Engineer: The target is a death-on-curing family toxin from a Thermaceae type II toxin-antitoxin system: MLKLPLSLVLAIHEDLLRRYGGSPGILDLGRLEAALERPWTGFAGQESFPTPWEKAAAYLVGIAKGHPFADGNKRTAFAVADIHLRLYGFRLTLSDEEAFTLVLEVAQCRQEVGGVAEAFRQHLDPPP

The starting binder is a nanobody: QLQLVESGGGLVQPGGSLRLSCEASGFTISDYNTYWYRQAPGKQRELVAFILTTGYTGYADSVKGRFTISRDNAKNTVYLQMNSLRPEDTAIYYCAKDDGEFGFTENYWGKGTPVTVSS

Predicted structure:
Amino acid sequence: MLKLPLSLVLAIHEDLLRRYGGSPGILDLGRLEAALERPWTGFAGQESFPTPWEKAAAYLVGIAKGHPFADGNKRTAFAVADIHLRLYGFRLTLSDEEAFTLVLEVAQCRQEVGGVAEAFRQHLDPPP
Amino acid sequence: QLQLVESGGGLVQPGGSLRLSCEASGFTISDYNTYWYRQAPGKQRELVAFILTTGYTGYADSVKGRFTISRDNAKNTVYLQMNSLRPEDTAIYYCAKDDGEFGFTENYWGKGTPVTVSS
Repeated sequence: MLKLPLSLVLAIHEDLLRRYGGSPGILDLGRLEAALERPWTGFAGQESFPTPWEKAAAYLVGIAKGHPFADGNKRTAFAVADIHLRLYGFRLTLSDEEAFTLVLEVAQCRQEVGGVAEAFRQHLDPPP
Repeated sequence: QLQLVESGGGLVQPGGSLRLSCEASGFTISDYNTYWYRQAPGKQRELVAFILTTGYTGYADSVKGRFTISRDNAKNTVYLQMNSLRPEDTAIYYCAKDDGEFGFTENYWGKGTPVTVSS
């Protein structure tokens, strides 16, 4: 699997602001870059997030909790996770409202990477 | 009435080329991210290429360097130029756009256009 480039994530963010509104701007580029690196981290020669749905979950949590943008953090967090899964052969079967609820729980610190990864795993087409 | 209509599919020999079109009616296609998917017999639908409203393009690894997605806003149409076609590219090709109330997960799909790559 390959890291998502920063340019793609910025294009996703710009797109979502165009469609759904909000103030432009990156509040913290360092946090954004850290969020994009997190899925590719490891310990003792093992990846912390080895599967596509675990990497997608790490992307979502990093952006939604890290809040690197002025607006559009929740939508951007989910869209980045979603495109990662699509690129590696999966489609999320979550409804639009289920996805919104999941991201909101993460932003409110009521959900963590492990829980997001399991929610994704349970809602993949095809099943892993 | 919203519609996405794919066209340009057909029978082609290995190494050949095809250009698929996805024409939008009832909305402005450049206001949405647009995706090309394909579904081979007995397989799940898979992402092939996408173009964001910003013009940013991306591709599945299996088609990088062979396929090019583009958009012509004057014709309200997204294209998929497919070069160096292989038997593995045989599928029904679908155009889709984002179509959700909150902009998260739902897609609106076209009917598909069949592509067969065979001797």

Where do they meet?

Analyst: On a mostly helical face of the toxin, where nonpolar Leu8, Ala11, Ile12, Phe78 and Ile83 lie among charged Asp15, Arg19, Arg86 and Asp96. The nanobody uses its three CDR loops and some framework. Numbering is sequential along each chain, with no antibody scheme. Every structure and effect here is predicted, and none is measured.

Engineer: In the binder's CDR2, Phe50 rests against target Leu8 and Ile83. Does changing phenylalanine 50 to leucine strengthen predicted binding?

Analyst: No, it weakens sharply, and no reliable bound arrangement emerges. Leucine is probably too small to fill that hydrophobic patch.

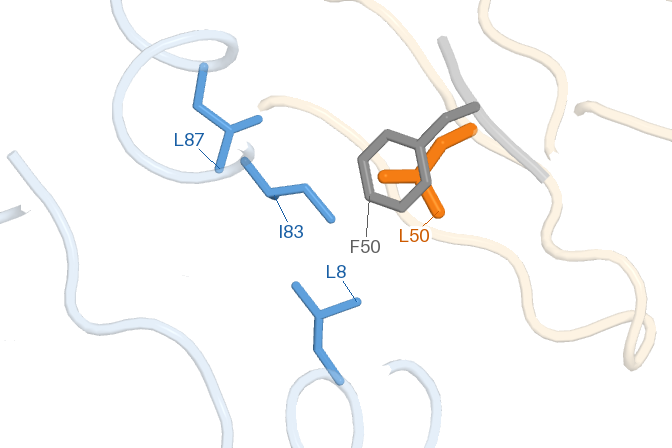
Phenylalanine 50 to leucine, with the old side chain gray, the new one orange, and target Leu8, Ile83 and Leu87 blue. In every panel, a dashed line is a polar contact in that particular model; some don't hold up in repeat predictions, and the text doesn't count them.

Engineer: CDR2's Tyr56 lies along target Ser7, Leu8 and Ala11. Is tyrosine 56 to serine enhancing, neutral or detrimental?

Analyst: Detrimental to predicted affinity. Serine only grazes Ala11, and although binder Asp61 picks up target Leu2, binder Thr53 fits less closely against target Asp15. Losing the ring's broad surface is the likely cost.

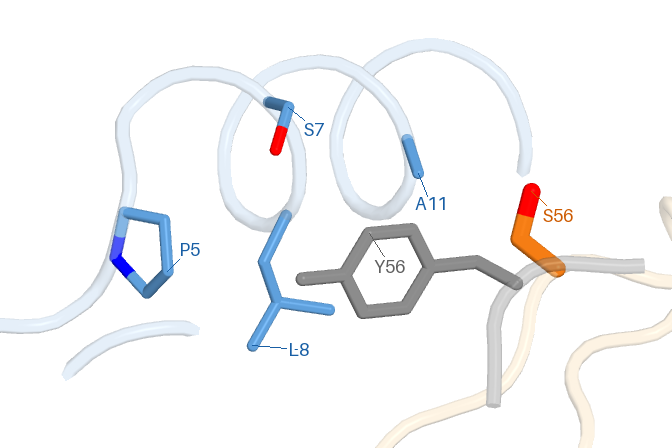
Tyrosine 56 to serine, beside target Ser7, Leu8 and Ala11.

Engineer: Asn33 in CDR1 hydrogen-bonds to target Asp15. Which way does computed affinity move with asparagine 33 to glutamate?

Analyst: Steeply downward, with no dependable placement of the binder. A negative charge beside Asp15 would plausibly be repelled.

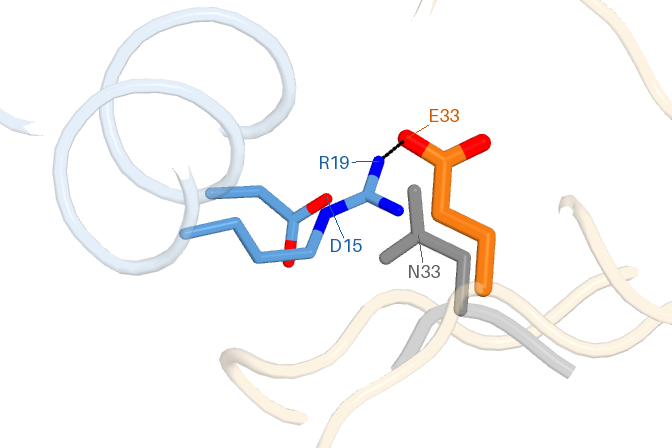
Asparagine 33 to glutamate, near target Asp15 and Arg19.

Engineer: CDR2's Thr53 sits against that same aspartate and hydrogen-bonds to it. Does threonine 53 to arginine sacrifice predicted strength?

Analyst: Yes, a great deal, and the complex becomes uncertain. Arginine complements Asp15 in charge, but may be too long and too near target Arg18 and Arg19.

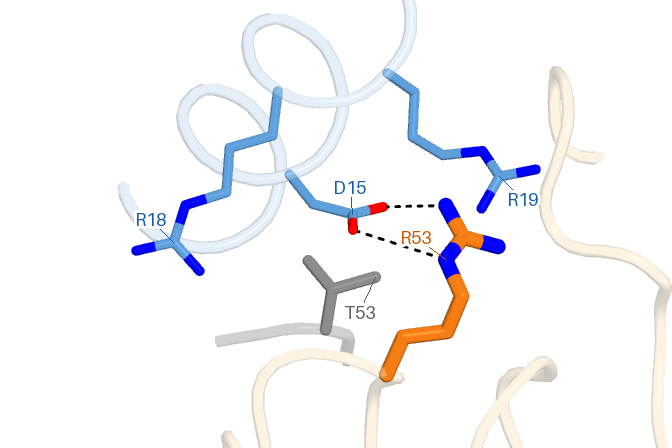
Threonine 53 to arginine, with target Asp15, Arg18 and Arg19.

Engineer: Asp98 in CDR3 forms a salt bridge with target Arg19. How does the aspartate 98 to tyrosine variant rank?

Analyst: Below the baseline in predicted binding. Tyrosine hydrogen-bonds to target Asp82 and leans on Arg86, which apparently does not repay the lost charge pair.

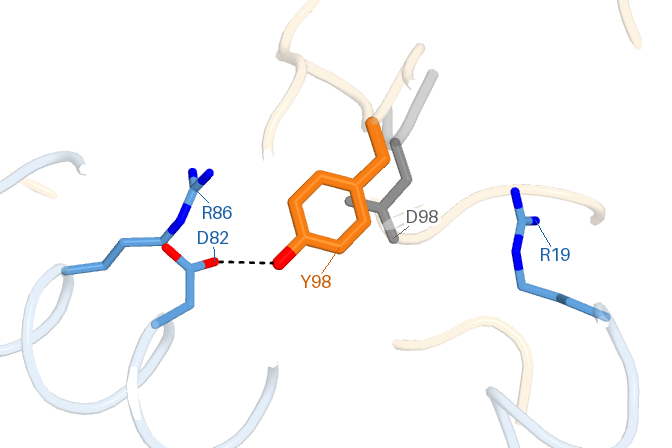
Aspartate 98 to tyrosine, among target Arg19, Asp82 and Arg86.

Engineer: CDR2's Leu52 touches target Ala11 and Ile12. Does leucine 52 to glutamine bring stronger binding?

Analyst: No, predicted binding is far weaker, and the binder finds no convincing position. A polar amide likely pays to shed water against these nonpolar side chains and gets little back.

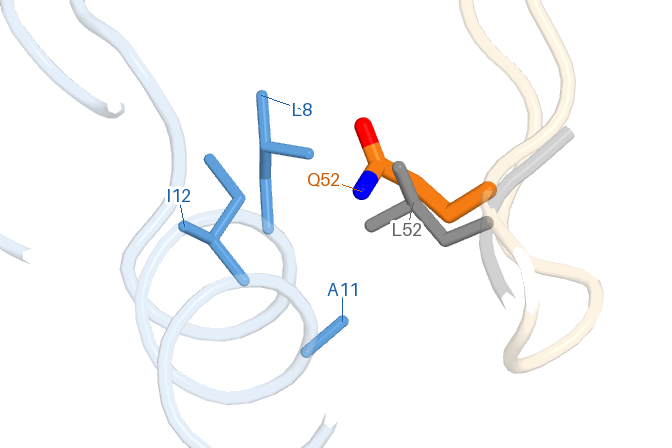
Leucine 52 to glutamine, by target Leu8, Ala11 and Ile12.

Engineer: Back to binder Tyr56, over target Ser7, Leu8 and Ala11. How would you classify tyrosine 56 to tryptophan?

Analyst: Strongly detrimental to modelled affinity, leaving no trustworthy contacts to inspect. The larger double ring may not fit against this helix.

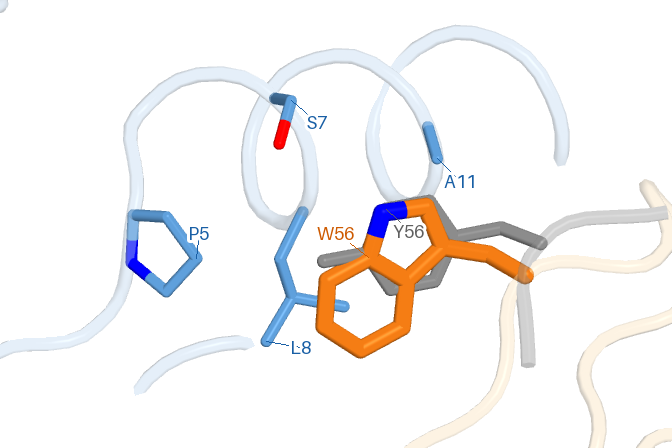
Tyrosine 56 to tryptophan, with target Pro5, Ser7, Leu8 and Ala11.

Engineer: And where does affinity go with phenylalanine 50 to tyrosine, at the ring touching target Leu8 and Ile83?

Analyst: Far downward in the prediction, with no settled binding geometry. The only addition is a hydroxyl, which suggests a snug, nonpolar site. The starting design is still the baseline.

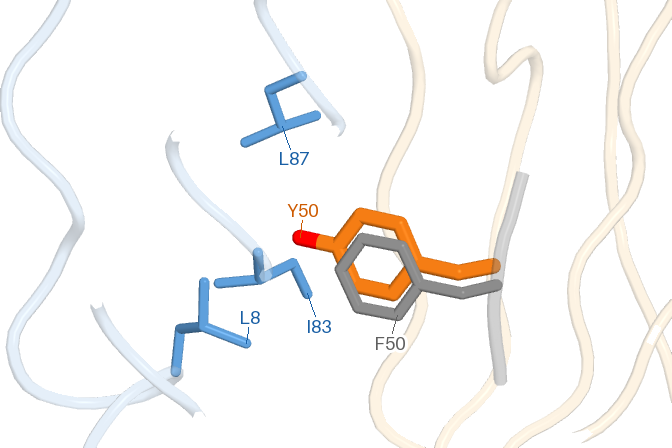
Phenylalanine 50 to tyrosine, facing target Leu8, Ile83 and Leu87.

Engineer: CDR3's Phe102 contacts target Asp96 and makes a backbone hydrogen bond to it. Does phenylalanine 102 to tyrosine sacrifice strength?

Analyst: No, predicted strength improves, and this becomes the baseline. Tyrosine keeps that bond and settles against target Arg75, Phe78, Ala99 and Phe100. Binder Asp98 gains a salt bridge to target Arg86, though binder Arg45 nears the like-charged target Arg91. The broader packing probably explains the gain.

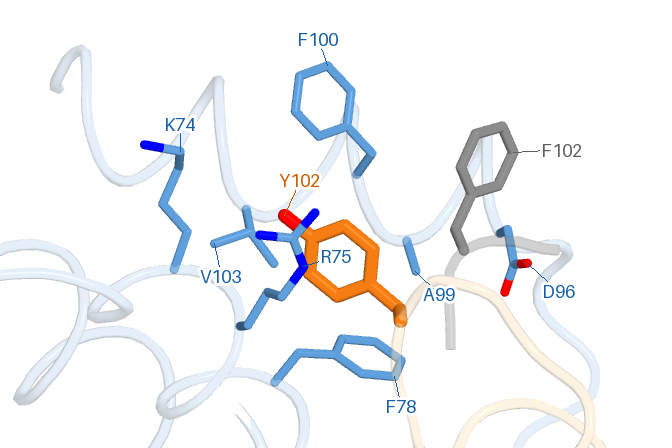
Phenylalanine 102 to tyrosine, the old binder overlaid on the new pose, with target Arg75, Phe78, Asp96, Ala99 and Phe100.

Engineer: Its neighbor Glu101 now makes backbone hydrogen bonds to target Tyr20 and Asp96, with its charge close to that aspartate. Where does glutamate 101 to serine rank?

Analyst: Far below the baseline in computed binding. Serine only brushes target Tyr20 and Arg75. Binder Tyr102 loses its bond to Asp96, and binder Asp98 its bridge to target Arg86. Glutamate may help position the whole loop despite the nearby like charge.

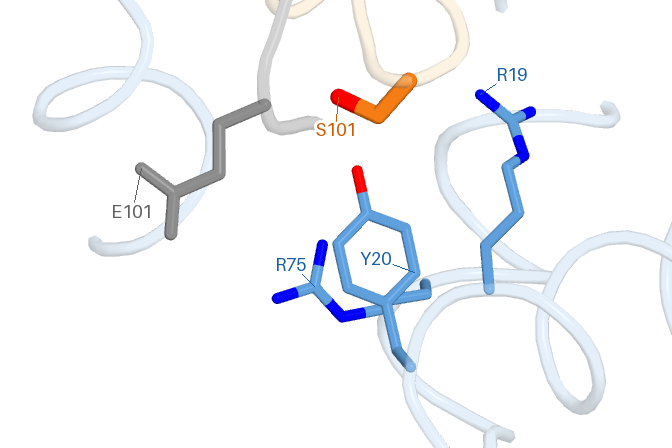
Glutamate 101 to serine, the old binder overlaid on the new pose, with target Arg19, Tyr20 and Arg75.

Engineer: Binder Tyr102 lies against target Arg75, Phe78, Ala99 and Phe100. Does tyrosine 102 to aspartate tighten binding?

Analyst: No, predicted binding weakens greatly. Aspartate gains a salt bridge to Arg75 and backbone hydrogen bonds to target Tyr20 and Arg75, but gives up the ring's packing. A short acid may be poorly suited to nonpolar surroundings near target Asp96.

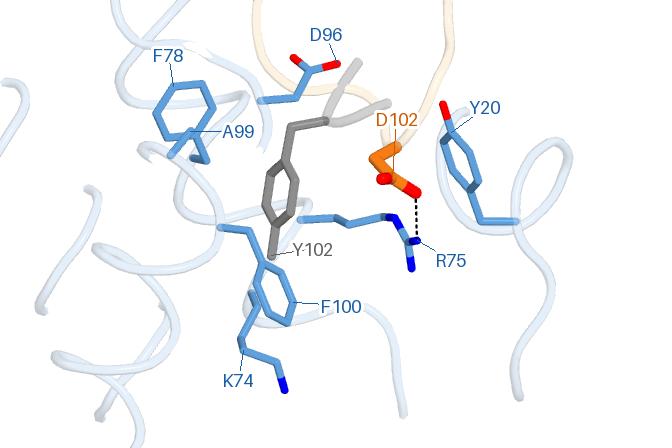
Tyrosine 102 to aspartate, amid target Tyr20, Arg75, Phe78 and Asp96.

Engineer: In this baseline, binder Tyr56 hydrogen-bonds to target Ser7 while covering Leu8 and Ala11. Does tyrosine 56 to isoleucine help, harm or do nothing?

Analyst: It severely harms predicted affinity, and the binder's placement becomes unreliable. Alongside serine and tryptophan, this suggests the site needs tyrosine's particular shape, and perhaps its hydroxyl.

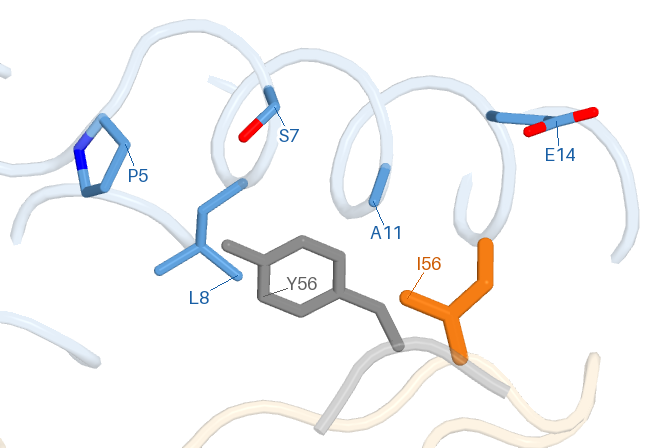
Tyrosine 56 to isoleucine, next to target Ser7, Leu8 and Ala11.

Engineer: Binder Thr53 still holds target Asp15 and has a backbone hydrogen bond to Arg18. Which way does threonine 53 to lysine move affinity?

Analyst: Sharply downward in the prediction, without a credible complex. As with arginine, a long positive side chain seems unable to replace a compact hydrogen-bonding one.

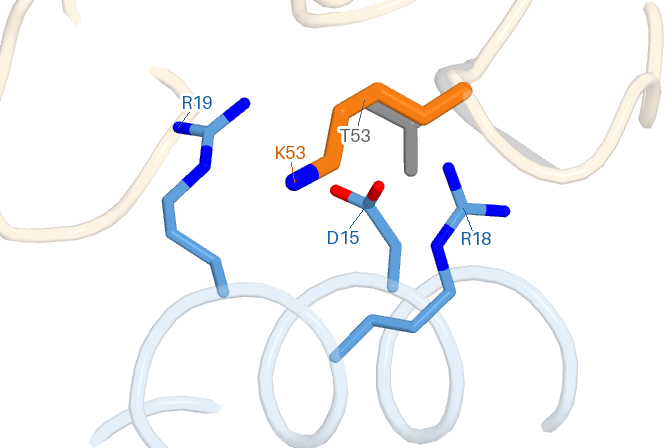
Threonine 53 to lysine, near target Asp15, Arg18 and Arg19.

Engineer: Binder Asn33 now only skims target Asp15 and Arg19. Does asparagine 33 to proline cost binding strength?

Analyst: No, computed strength improves, and proline joins Tyr102 in the baseline. It rests on Arg19, while binder Thr53 gains contact with Arg19 and a backbone bond to Asp15. Tyr102 trades its packing against target Arg75 and Phe78 for a backbone bond to Arg75. Proline may steady CDR1 without the charge that glutamate brings.

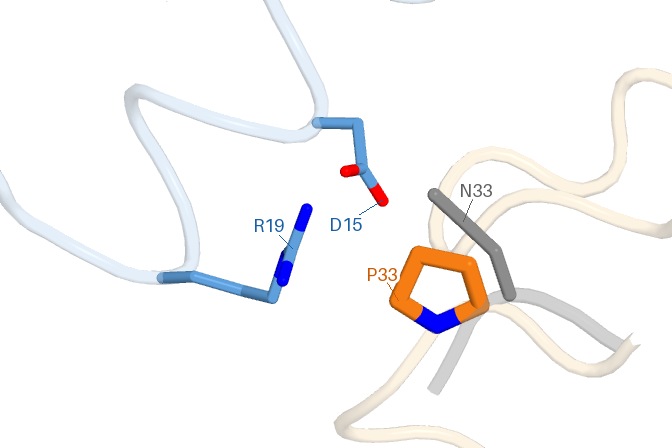
Asparagine 33 to proline, beside target Asp15 and Arg19.

Engineer: That leaves binder Tyr102 against target Asp96, Glu97 and Phe100, with backbone bonds to Arg75 and Asp96. How does tyrosine 102 to lysine rank?

Analyst: About level with the baseline in predicted binding, so tyrosine stays. Lysine keeps the backbone bond to Arg75 and forms a salt bridge with Glu97, while binder Phe104 reaches target Val103. Favorable charge may offset the missing ring.

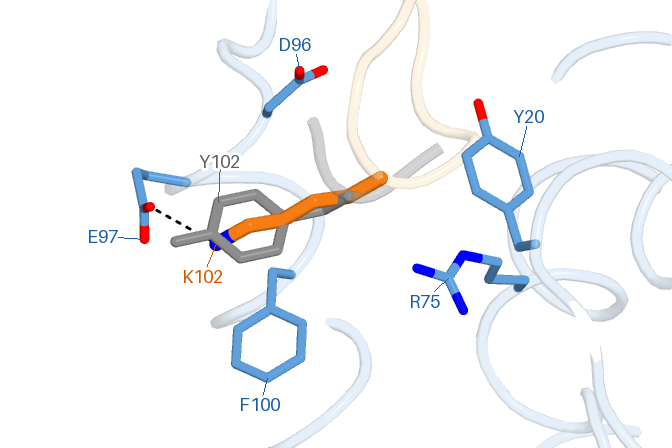
Tyrosine 102 to lysine, with target Arg75, Asp96, Glu97 and Phe100.

Engineer: CDR3's Asn107 hardly reaches target Arg86. Does asparagine 107 to tyrosine give stronger binding?

Analyst: No, predicted binding roughly matches the baseline, and the change is not kept. Tyrosine hydrogen-bonds to Arg86 and lies against it and target Arg91, and binder Asp98 regains its Arg86 bridge. These added contacts leave the flat result unexplained.

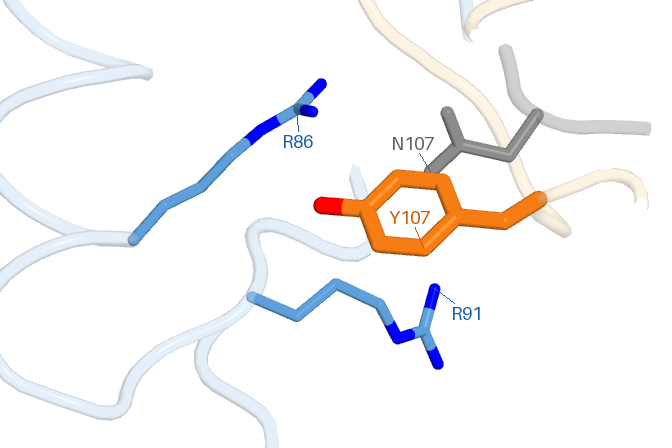
Asparagine 107 to tyrosine, by target Arg86 and Arg91.

Engineer: Tyr35 in CDR1 leans on target Arg86. Is tyrosine 35 to leucine enhancing, neutral or detrimental?

Analyst: Enhancing for predicted affinity, so it enters the baseline. Leucine itself makes no lasting target contact. Binder Glu101 gains contact with target Tyr20 and Arg75, while it and Tyr102 lose backbone bonds to target Asp96, and Tyr102 also loses its bond to Arg75. The smaller side chain may let CDR3 resettle, though the contacts give no clear explanation.

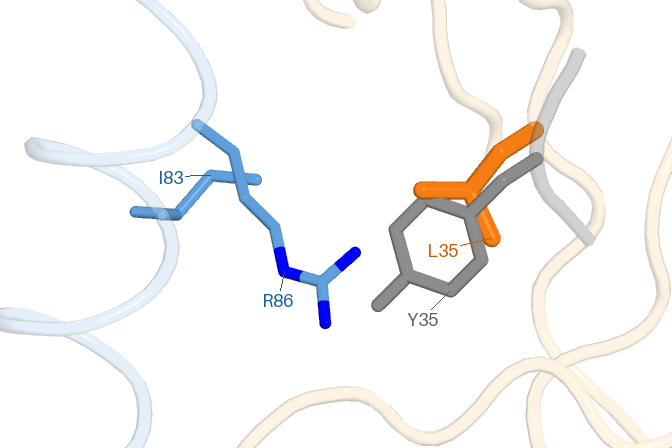
Tyrosine 35 to leucine, near target Ile83 and Arg86.

Engineer: Which design ranks highest overall?

Analyst: The one combining phenylalanine 102 to tyrosine, asparagine 33 to proline and tyrosine 35 to leucine. Its interface is confidently modelled, and its predicted binding ranks far above the start: QLQLVESGGGLVQPGGSLRLSCEASGFTISDYPTLWYRQAPGKQRELVAFILTTGYTGYADSVKGRFTISRDNAKNTVYLQMNSLRPEDTAIYYCAKDDGEYGFTENYWGKGTPVTVSS

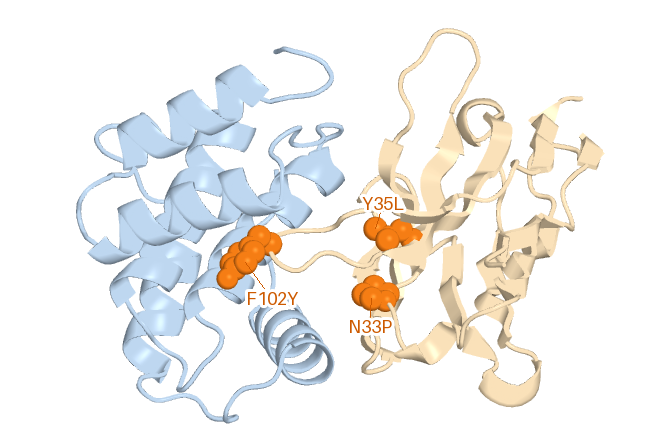
The whole final complex, target pale blue and binder pale orange, with side chains that differ from the start as orange spheres.

Engineer: So what does this target want from a binder?

Analyst: The predictions favor a closely fitted CDR2: Phe50 and Leu52 on the nonpolar patch around target Leu8, Ile12 and Ile83, Tyr56 along target Ser7 and Ala11, and compact Thr53 bonding to target Asp15. In CDR3 they favor acidic Asp98 and Glu101, paired in the final complex with target Arg19 and Arg75, and Tyr102 against target Phe78 and Phe100, with lysine about as good in the baseline where it appears. In CDR1 they prefer proline at 33 and leucine at 35, possibly for loop shape.

They argue against resizing the binder's rings at 50 and 56, adding polarity at 50 or 52, putting long positive side chains at 53, placing acids at 33 or 102, and removing those at 98 or 101. An extra contact alone does not ensure better predicted binding.